Target: CXXX repeat peptide modification system protein, a bacterial protein, shown here as the sequence used: MNRKILATVTEEERDVVEELYERIYSLKSFIRLLSEKKLEPNEQNFLYKKILNDWYDTKKRYDYWWQNTVQKYNLSKNDIEKLYMDFGKMQIYPID
Starting binder, a nanobody, with residues numbered sequentially along the chain: EVQLVESGGGLVQAGGSLRLSCVASGIITDGDLMAWYRQPPGNERDWVATILKDFIDYADSVKGRFTVSRDNAKNTLYLQMNSLEPEDTATYYCWDFFRDIWGQGTLVTVSS

Predicted starting complex, target first:
């Protein structure tokens, strides 16, 4: 893929952000699935609260990872919301 | 692309009320999880309220004072804020969970 590569991160750094990314999207998918089911009100409230809290915590750690990574690799000139990771190649690239 | 625009913020005395609106540029339905967050000056963005179908939940600090609701015909999410306290001073943001989009925020200042 011919992308503009801004940095190549360490394997440990890639593993951390990939796990956070996958968890964010898995929890989002789970919430959508639960929203399509008929659950007892108490069970529904418990599950939504638990999953949303987990999602929120994971999202904070994901955002923190990006903030630290932007500092480490001197990417502060880039719009952090338009930075992406190729997990296989451990490469950060921009989408304009 | 869906955009969210908050309005209704302003300066209000403690004990007062405000109603915030969040208008979406696209269609929102009961299946969309929407939320209100707030960012007090110099602090992180804190969760305020969530609505998804008949599931509604509030942060402990606002329970009994704030009410979230939606009008899907108008693509609008509301936050009714009563018995406001100086600690409620913040920029309030609406958030569409599944689309992961935020509005620009509306400033609420509560004076003592």
């Amino acid at each position: 893929m011919n992308r503009k590569i801004l940095a190549t991160v360490t394997e440990e750094e890639r593993d951390v952000v990939e796990e956070l990314y996958e968890r964010i999207y898995s929890l989002k998918s789970f919430i959508r699935l639960l929203s399509e089911k008929k659950l007892e009100p108490n069970e529904q409230n418990f599950l939504y609260k638990k999953i949303l809290n987990d999602w929120y915590d994971t999202k904070k750690r994901y955002d923190y990872w990006w903030q630290n990574t932007v500092q480490k690799y001197n990417l502060s000139k880039n719009d952090i919301e338009k930075l992406y990771m190729d997990f296989g190649k451990m490469q950060i690239y921009p989408i304009d | 692309e869906v955009q969210l625009v908050e309005s209704g913020g302003g300066l209000v005395q403690a004990g007062g009320s405000l109603r915030l609106s969040c208008v979406a540029s696209g269609i929102i339905t009961d299946g969309d999880l929407m939320a209100w967050y707030r960012q007090p000056p110099g602090n992180e963005r804190d969760w305020v309220a969530t609505i998804l179908k008949d599931f509604i939940d509030y942060a402990d600090s606002v329970k009994g004072r704030f009410t979230v609701s939606r009008d899907n015909a108008k693509n609008t999410l509301y936050l009714q804020m009563n018995s406001l306290e100086p600690e409620d001073t913040a920029t309030y943001y609406c958030w569409d969970f599944f689309r992961d989009i935020w509005g620009q925020g509306t400033l609420v200042t509560v004076s003592s």

Every structure and every outcome below came from a structure prediction model's computed view of the interface, not from a laboratory measurement.

### Trial 1: leucine in place of Phe55

The first incumbent, meaning the best design so far, was the starting nanobody. The mutation placed leucine in place of Phe55 in CDR2, where the phenylalanine packed against the target's Asn45, Tyr48, Lys49 and Leu52. The variant came out behind in the prediction, so the incumbent stayed. No dependable placement was obtained for Leu55. Leucine is greasy but smaller than phenylalanine and not aromatic, which probably left this mixed surface less well covered.

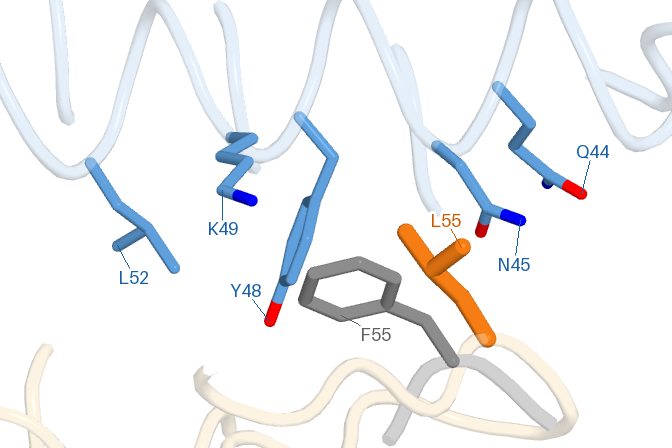
Leucine (orange) in place of the binder's Phe55 (gray), with target residues Gln44, Asn45, Tyr48, Lys49 and Leu52 in blue. Throughout, dashed lines are the polar contacts of just the one model drawn; only those that persist from model to model count as bonds in the text.

### Trial 2: serine in place of Phe55

The same CDR2 position was changed again, this time to serine, a small polar residue. It replaced the ring that lay on the target's Asn45, Tyr48, Lys49 and Leu52. This variant was expected to be a weaker binder than the incumbent, which was kept. The model gave no trustworthy position for Ser55. A likely reason is size: serine can form hydrogen bonds, but it is too short to cover the area that phenylalanine covered.

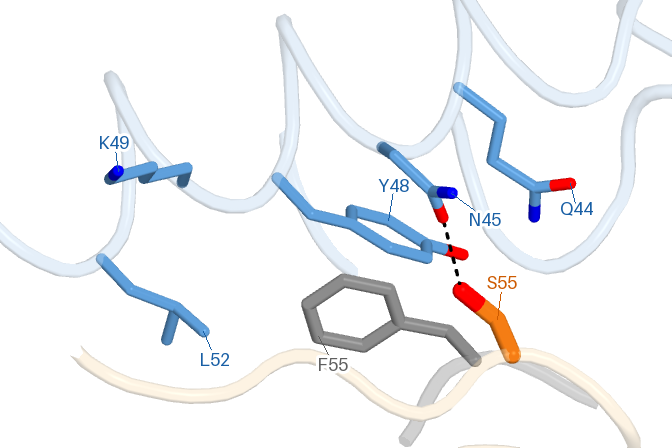
Serine in place of the binder's Phe55, shown with target residues Gln44, Asn45, Tyr48, Lys49 and Leu52.

### Trial 3: aspartate in place of Phe55

Here aspartate took the place of Phe55, putting a negative charge where the aromatic ring had met the target's Asn45, Tyr48, Lys49 and Leu52. The mutation was predicted to be damaging, and the incumbent remained the starting nanobody. Where Asp55 would sit could not be settled. The target's Lys49 is positively charged and might have attracted it, but any such attraction apparently did not make up for the lost packing.

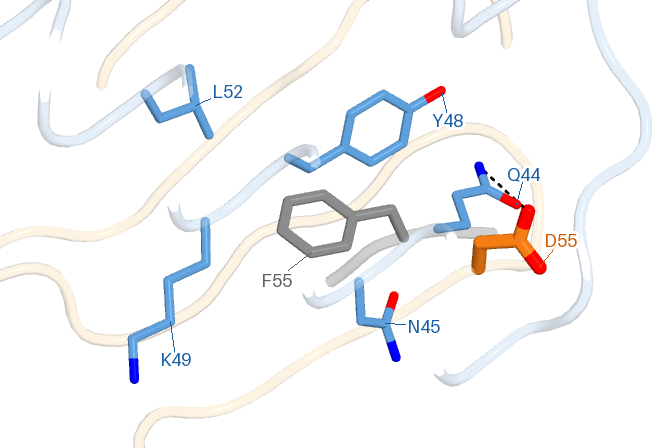
Aspartate in place of the binder's Phe55, shown with target residues Gln44, Asn45, Tyr48, Lys49 and Leu52.

### Trial 4: aspartate in place of Phe97

Phe97, in CDR3, packed on the target's Lys28, Ile31 and Trp55. The mutation replaced it with aspartate, exchanging a large greasy ring for a small charged group. Predicted binding was weaker than the incumbent's, and the variant was set aside. The new side chain had no reliably modelled contacts. The likely problem is a charge placed beside the greasy Ile31 and Trp55, which the nearby positive Lys28 did not offset.

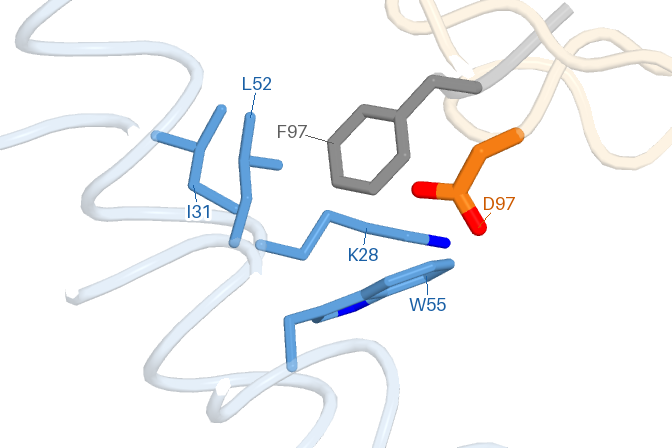
Aspartate in place of the binder's Phe97, shown with target residues Lys28, Ile31, Leu52 and Trp55.

### Trial 5: isoleucine in place of Asp57

In the incumbent, Asp57 of CDR2 formed a salt bridge with the target's Lys49. Isoleucine in place of Asp57 removed the charge and offered a greasy side chain instead. The variant was predicted to bind more weakly, leaving the incumbent unchanged. Isoleucine cannot form a salt bridge, so that contact was certainly lost. Because the pose of Ile57 was unclear, the prediction does not show what, if anything, it touched in exchange, and the cause stays open.

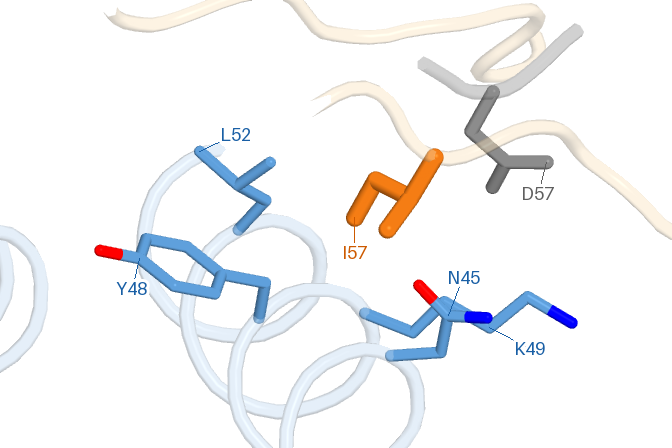
Isoleucine in place of the binder's Asp57, shown with target residues Asn45, Tyr48, Lys49 and Leu52.

### Trial 6: isoleucine in place of Phe97

Position 97 was revisited with isoleucine, which kept the greasy character of Phe97 but not its ring. The phenylalanine had rested on the target's Lys28, Ile31 and Trp55. Again the variant came out behind in the prediction, and the starting nanobody was still the incumbent. Ile97 could not be placed with confidence. Since isoleucine is hydrophobic too, the missing size and aromaticity are the more likely cause.

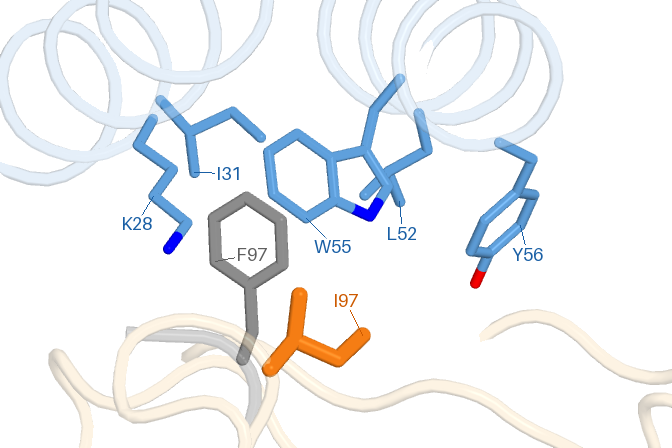
Isoleucine in place of the binder's Phe97, shown with target residues Lys28, Ile31, Leu52, Trp55 and Tyr56.

### Trial 7: isoleucine in place of Leu52 and of Tyr58

This variant carried two CDR2 mutations: isoleucine in place of Leu52, which packed on the target's Ser35 and Tyr48, and isoleucine in place of Tyr58, which had no steady contact with the target. Together they were predicted to be advantageous, and the double variant became the incumbent. Ile52 kept Tyr48 but lost Ser35, which the binder's Lys53 now packed against. Ile58 still had no steady contact. The contacts do not explain the gain, and it cannot be assigned to either mutation alone.

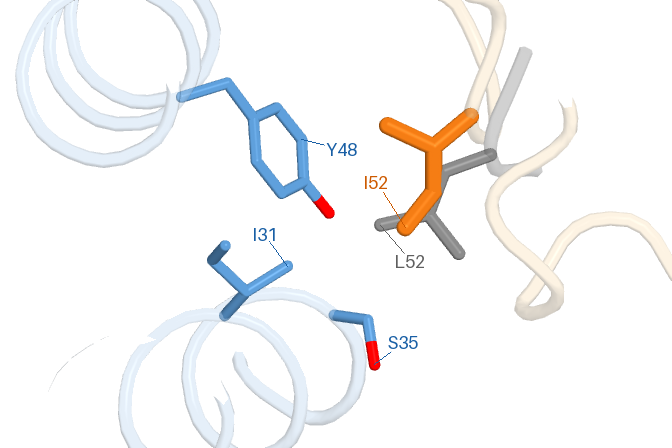
Isoleucine in place of the binder's Leu52, shown with target residues Ile31, Ser35 and Tyr48.

### Trial 8: methionine in place of Phe98

Phe98 in CDR3 packed on the target's Lys28, Ile31 and Arg32. Methionine in its place is long and greasy but has no ring. The variant was expected to be a weaker binder, so the incumbent with Ile52 and Ile58 was retained. Met98 still lay against Lys28 and Arg32 but no longer against Ile31. Losing the aromatic ring, and with it that greasy contact, probably accounts for at least part of the setback.

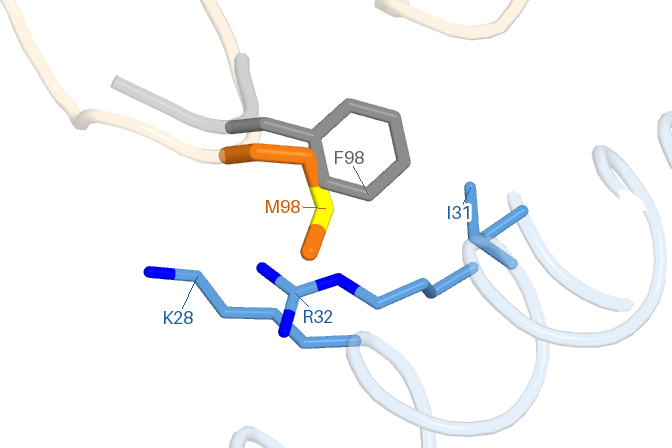
Methionine in place of the binder's Phe98, shown with target residues Lys28, Ile31 and Arg32.

### Trial 9: methionine in place of Ile52

The mutation put methionine in place of Ile52, the CDR2 residue that packed on the target's Tyr48. Although the change kept a hydrophobic side chain, predicted binding was weaker and the incumbent held its place. Met52 in fact reached more of the target than isoleucine had, packing on Ile31, Ser35 and Tyr48. The contacts therefore do not explain the result; they show only that touching more residues need not bring a better prediction.

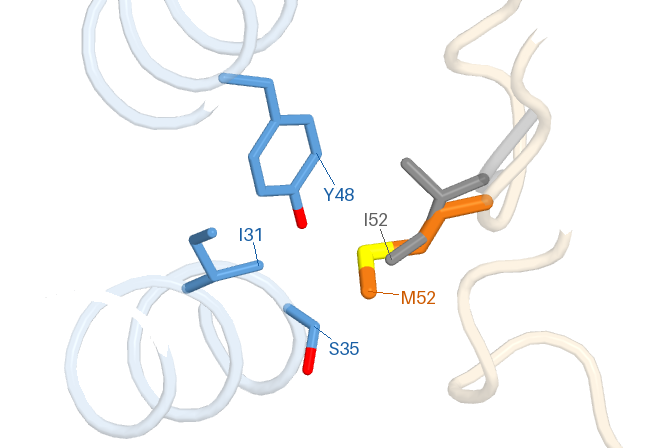
Methionine in place of the binder's Ile52, shown with target residues Ile31, Ser35 and Tyr48.

### Trial 10: leucine in place of Phe98

Leucine in place of Phe98 tested a smaller greasy side chain where the phenylalanine covered the target's Lys28, Ile31 and Arg32. The mutation was predicted to be damaging and was not carried forward. No firm contacts could be assigned to Leu98. Leucine matches phenylalanine in being hydrophobic, so its smaller size and lack of a ring are the likelier weaknesses.

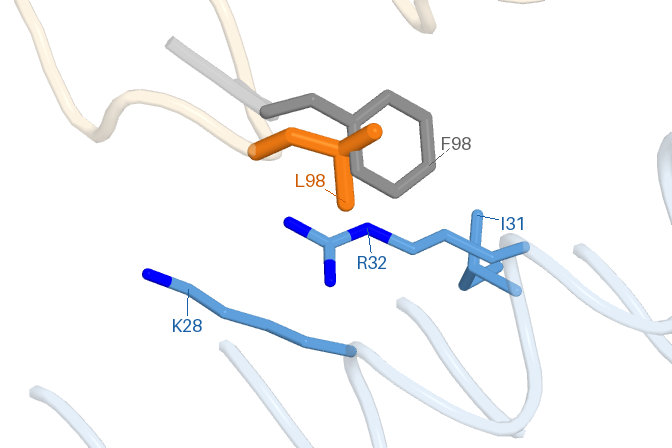
Leucine in place of the binder's Phe98, shown with target residues Lys28, Ile31 and Arg32.

### Trial 11: asparagine in place of Phe55

Asparagine, polar but uncharged, took the place of Phe55, which in the incumbent still packed on the target's Asn45, Tyr48, Lys49 and Leu52. The variant came out ahead in the prediction and became the incumbent. Asn55 packed on Gln44 and Tyr48 and formed a hydrogen bond with Asn45. Elsewhere, the binder's Leu33 gained Ile31, Trp47 gained Lys49 and Asp57 gained Asn45, while Lys53 lost its hydrogen bond to the backbone of Ser35. Asparagine's polar side chain probably suits the amides of Gln44 and Asn45, being longer than serine and free of aspartate's charge.

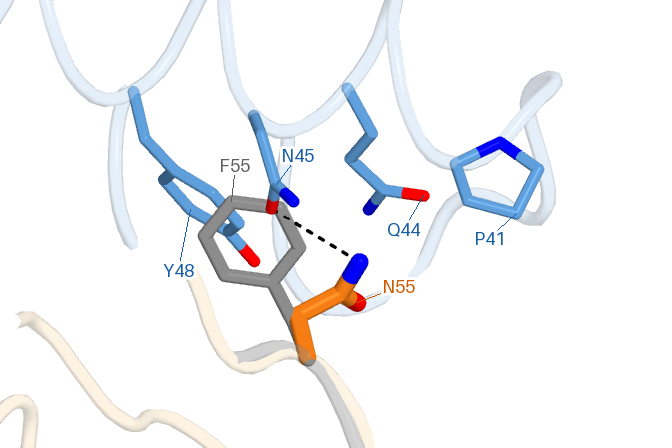
Asparagine in place of the binder's Phe55, with the old binder laid onto the new pose and target residues Pro41, Gln44, Asn45 and Tyr48 shown.

### Trial 12: isoleucine in place of Phe98

Phe98 was next replaced by isoleucine. The phenylalanine packed on the target's Lys28, Ile31 and Arg32, and its backbone formed a hydrogen bond with Lys28. The variant was predicted to bind much more weakly than the incumbent, which was kept. The model could not settle how Ile98 met the target, so the fate of the backbone hydrogen bond is unclear. Loss of the large aromatic side chain is the probable cause.

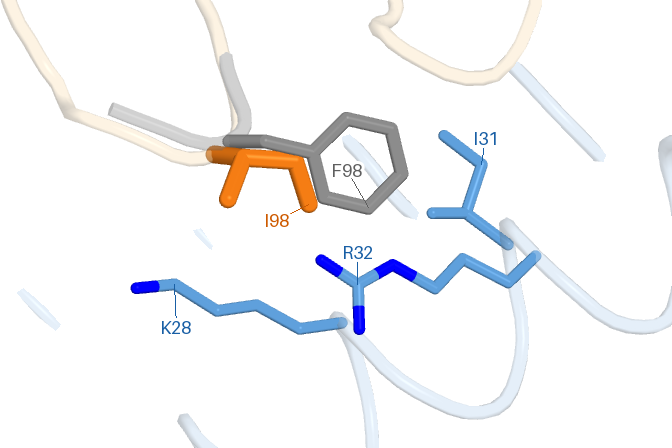
Isoleucine in place of the binder's Phe98, shown with target residues Lys28, Ile31 and Arg32.

### Trial 13: proline in place of Asp57

Asp57 in the incumbent packed on the target's Asn45 and held a salt bridge with Lys49. Proline in its place is compact and uncharged. This mutation was predicted to be strongly advantageous, and the variant became the incumbent. Pro57 packed on Gln44, Asn45 and Tyr48. The binder's Leu33 gained Tyr48, Trp47 gained Asn45, and Tyr37 formed a hydrogen bond with Asn53. In return, Lys53 lost Ser35, and Asn55 lost both its hydrogen bond to Asn45 and its packing on Tyr48. The broader packing probably outweighed the lost salt bridge. Losing the charge cannot be the whole story, since uncharged isoleucine fared worse here in an earlier design.

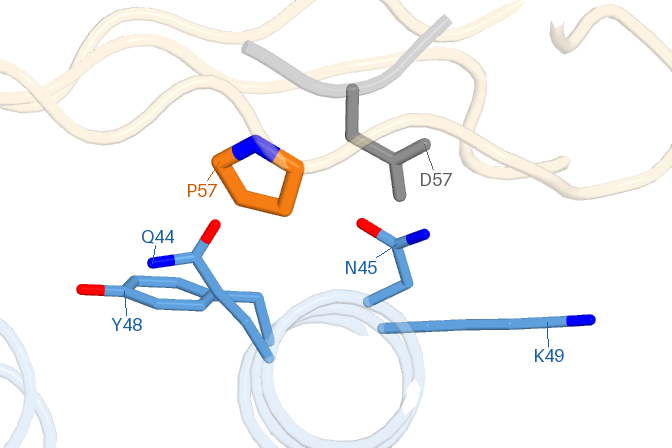
Proline in place of the binder's Asp57, shown with target residues Gln44, Asn45, Tyr48 and Lys49.

### Trial 14: tyrosine in place of Trp95

Trp95, in CDR3, packed on the target's Leu52 and Trp55. Tyrosine in its place stayed aromatic but was smaller. Predicted binding was far weaker, and the incumbent was unchanged. Tyr95 kept Trp55 and lost Leu52. The binder's Trp47 picked up Leu52, and Asn55 both packed on and hydrogen-bonded to Tyr48, but Leu33 lost Tyr48 and Leu52, and Tyr37 lost its hydrogen bond to Asn53. Tyrosine's smaller size probably left the site underfilled.

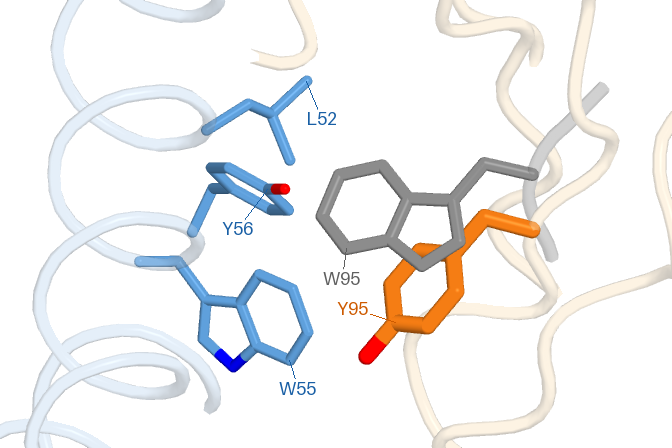
Tyrosine in place of the binder's Trp95, shown with target residues Leu52, Trp55 and Tyr56.

### Trial 15: threonine in place of Ile56

Ile56 in CDR2 had only marginal contact with the target's Gln44. Threonine in its place is somewhat smaller and more polar. The mutation was predicted to be tolerated, with binding about the same as the incumbent's, and the incumbent kept Ile56. Thr56 made the same marginal contact with Gln44. A side chain so little involved with the target probably has little influence there.

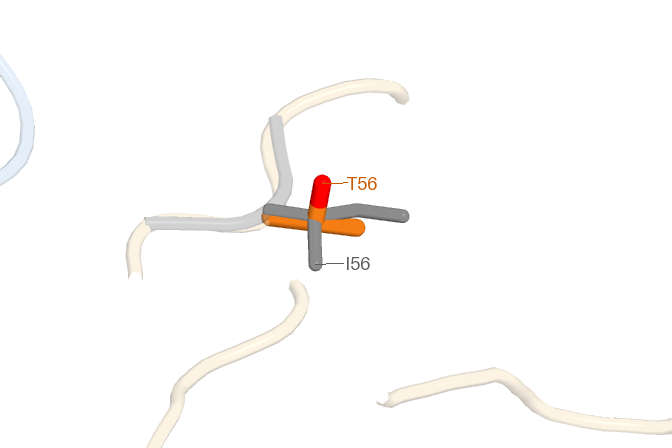
Threonine in place of the binder's Ile56, with no target residue close enough to be drawn.

### Trial 16: threonine in place of Ile58

By this stage the backbone of Ile58 formed a hydrogen bond with the target's Asn45. Threonine in place of Ile58 altered the side chain but not the backbone group. The prediction put this variant level with the incumbent, which was left as it was. Thr58 preserved the backbone hydrogen bond to Asn45, the only contact listed for this residue, and that probably explains why the exchange was neutral.

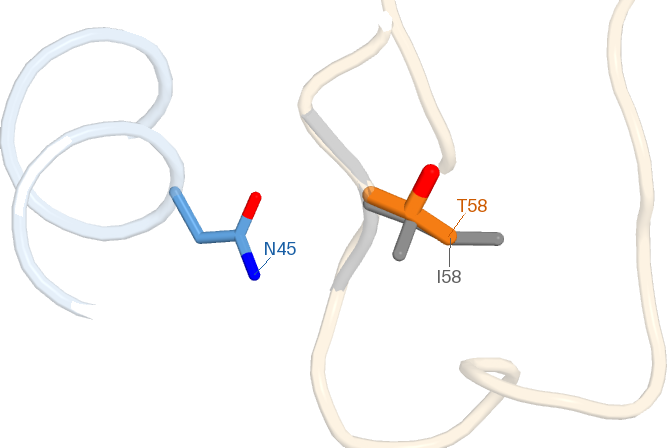
Threonine in place of the binder's Ile58, shown with target residue Asn45.

### Trial 17: glutamine in place of Thr50 and glycine in place of Lys53

Two CDR2 mutations were made at once. Glutamine replaced Thr50, which packed on the target's Leu52, and glycine replaced Lys53, which only grazed Ser35 and Glu36. The pair was predicted to be severely damaging, and the incumbent stood. Neither new residue had a dependable pose. Glutamine is larger and more polar than threonine, a possible poor match for Leu52, but the trial cannot separate its effect from that of the glycine.

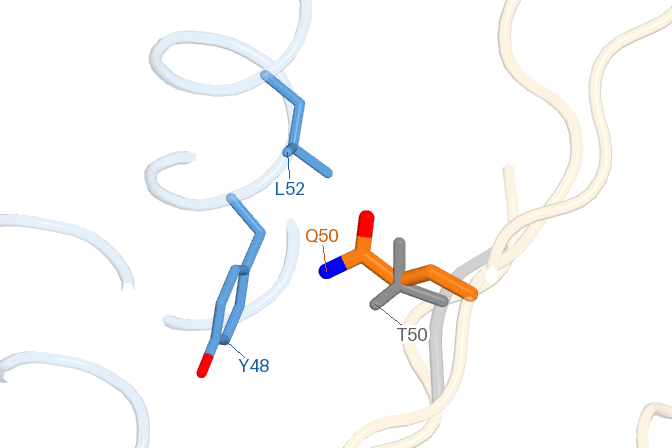
Glutamine in place of the binder's Thr50, shown with target residues Tyr48 and Leu52.

### Trial 18: isoleucine in place of Leu33

Leu33 in CDR1 packed on the target's Tyr48 and Leu52. Isoleucine in its place has the same number of atoms and is just as greasy, differing only in where its side chain branches. Even so, the variant was expected to be a much weaker binder, and the incumbent remained. Ile33 could not be positioned reliably, so no contact explains the drop. With size and polarity nearly matched, side-chain shape is the likeliest difference.

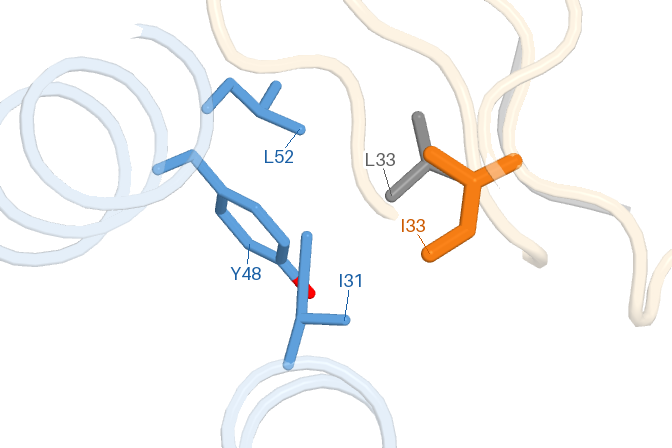
Isoleucine in place of the binder's Leu33, shown with target residues Ile31, Tyr48 and Leu52.

### Trial 19: tyrosine in place of Asn55 and leucine in place of Trp95

The last variant joined a CDR2 mutation to one in CDR3. Tyrosine replaced Asn55, which packed on the target's Gln44 and formed hydrogen bonds with Gln44 and the backbone of Ser35. Leucine replaced Trp95, which packed on Leu52 and Trp55. The variant came out far behind in the prediction. Tyr55 still packed on Gln44 but hydrogen-bonded to the backbone of Lys37 instead, and Leu95 kept only Trp55. The binder's Trp47 gained Leu52, Trp102 gained Trp55, and Asp100 exchanged its packing on Trp55 for a salt bridge with Lys28. Leu33 lost Leu52, and Tyr37 lost its hydrogen bond to Asn53. Lost size at position 95 may have contributed, but the two effects cannot be separated.

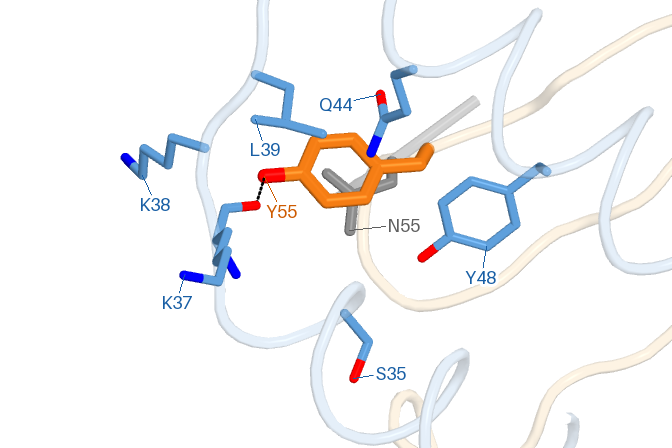
Tyrosine in place of the binder's Asn55, shown with target residues Ser35, Lys37, Lys38, Leu39, Gln44 and Tyr48.

### The overall best design

The incumbent from trial 13 was never overtaken. It differs from the starting nanobody by Ile52, Asn55, Pro57 and Ile58, and was predicted to bind far more tightly than the start.

Final binder: EVQLVESGGGLVQAGGSLRLSCVASGIITDGDLMAWYRQPPGNERDWVATIIKDNIPIADSVKGRFTVSRDNAKNTLYLQMNSLEPEDTATYYCWDFFRDIWGQGTLVTVSS

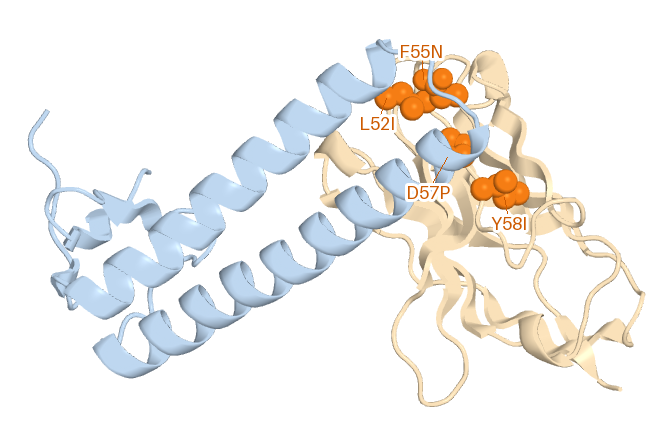
The whole final complex, with the target in pale blue, the binder in pale orange, and the side chains that differ from the start (Ile52, Asn55, Pro57 and Ile58) as orange spheres.

### What this target wants from a binder

The predictions favor large aromatic side chains in CDR3. Phe97, against the target's Lys28, Ile31, Leu52 and Trp55, was better than aspartate or isoleucine. Phe98, against Lys28, Ile31 and Arg32, was better than methionine, leucine or isoleucine. Trp95, against Leu52 and Trp55, was better than tyrosine. Smaller or charged replacements here are best avoided.

In CDR1, leucine at position 33 is favored against Tyr48 and Leu52, and even isoleucine was costly. In CDR2, isoleucine at position 52 was better than methionine, while its advantage over leucine was seen only alongside the change at position 58.

Near the target's Gln44 and Asn45, the predictions favor an uncharged polar asparagine at position 55 and a compact proline at position 57. Leucine, serine and aspartate fell short at position 55, and isoleucine at position 57, though all four were tried in the starting design rather than the later ones. The salt bridge from Asp57 to Lys49 proved dispensable once proline packed well.

Positions 56 and 58 accept threonine as readily as isoleucine, so they offer room for changes made for other reasons. Thr50 and Lys53 are safest left alone, since changing them together was harmful in the prediction and the responsible mutation is unknown.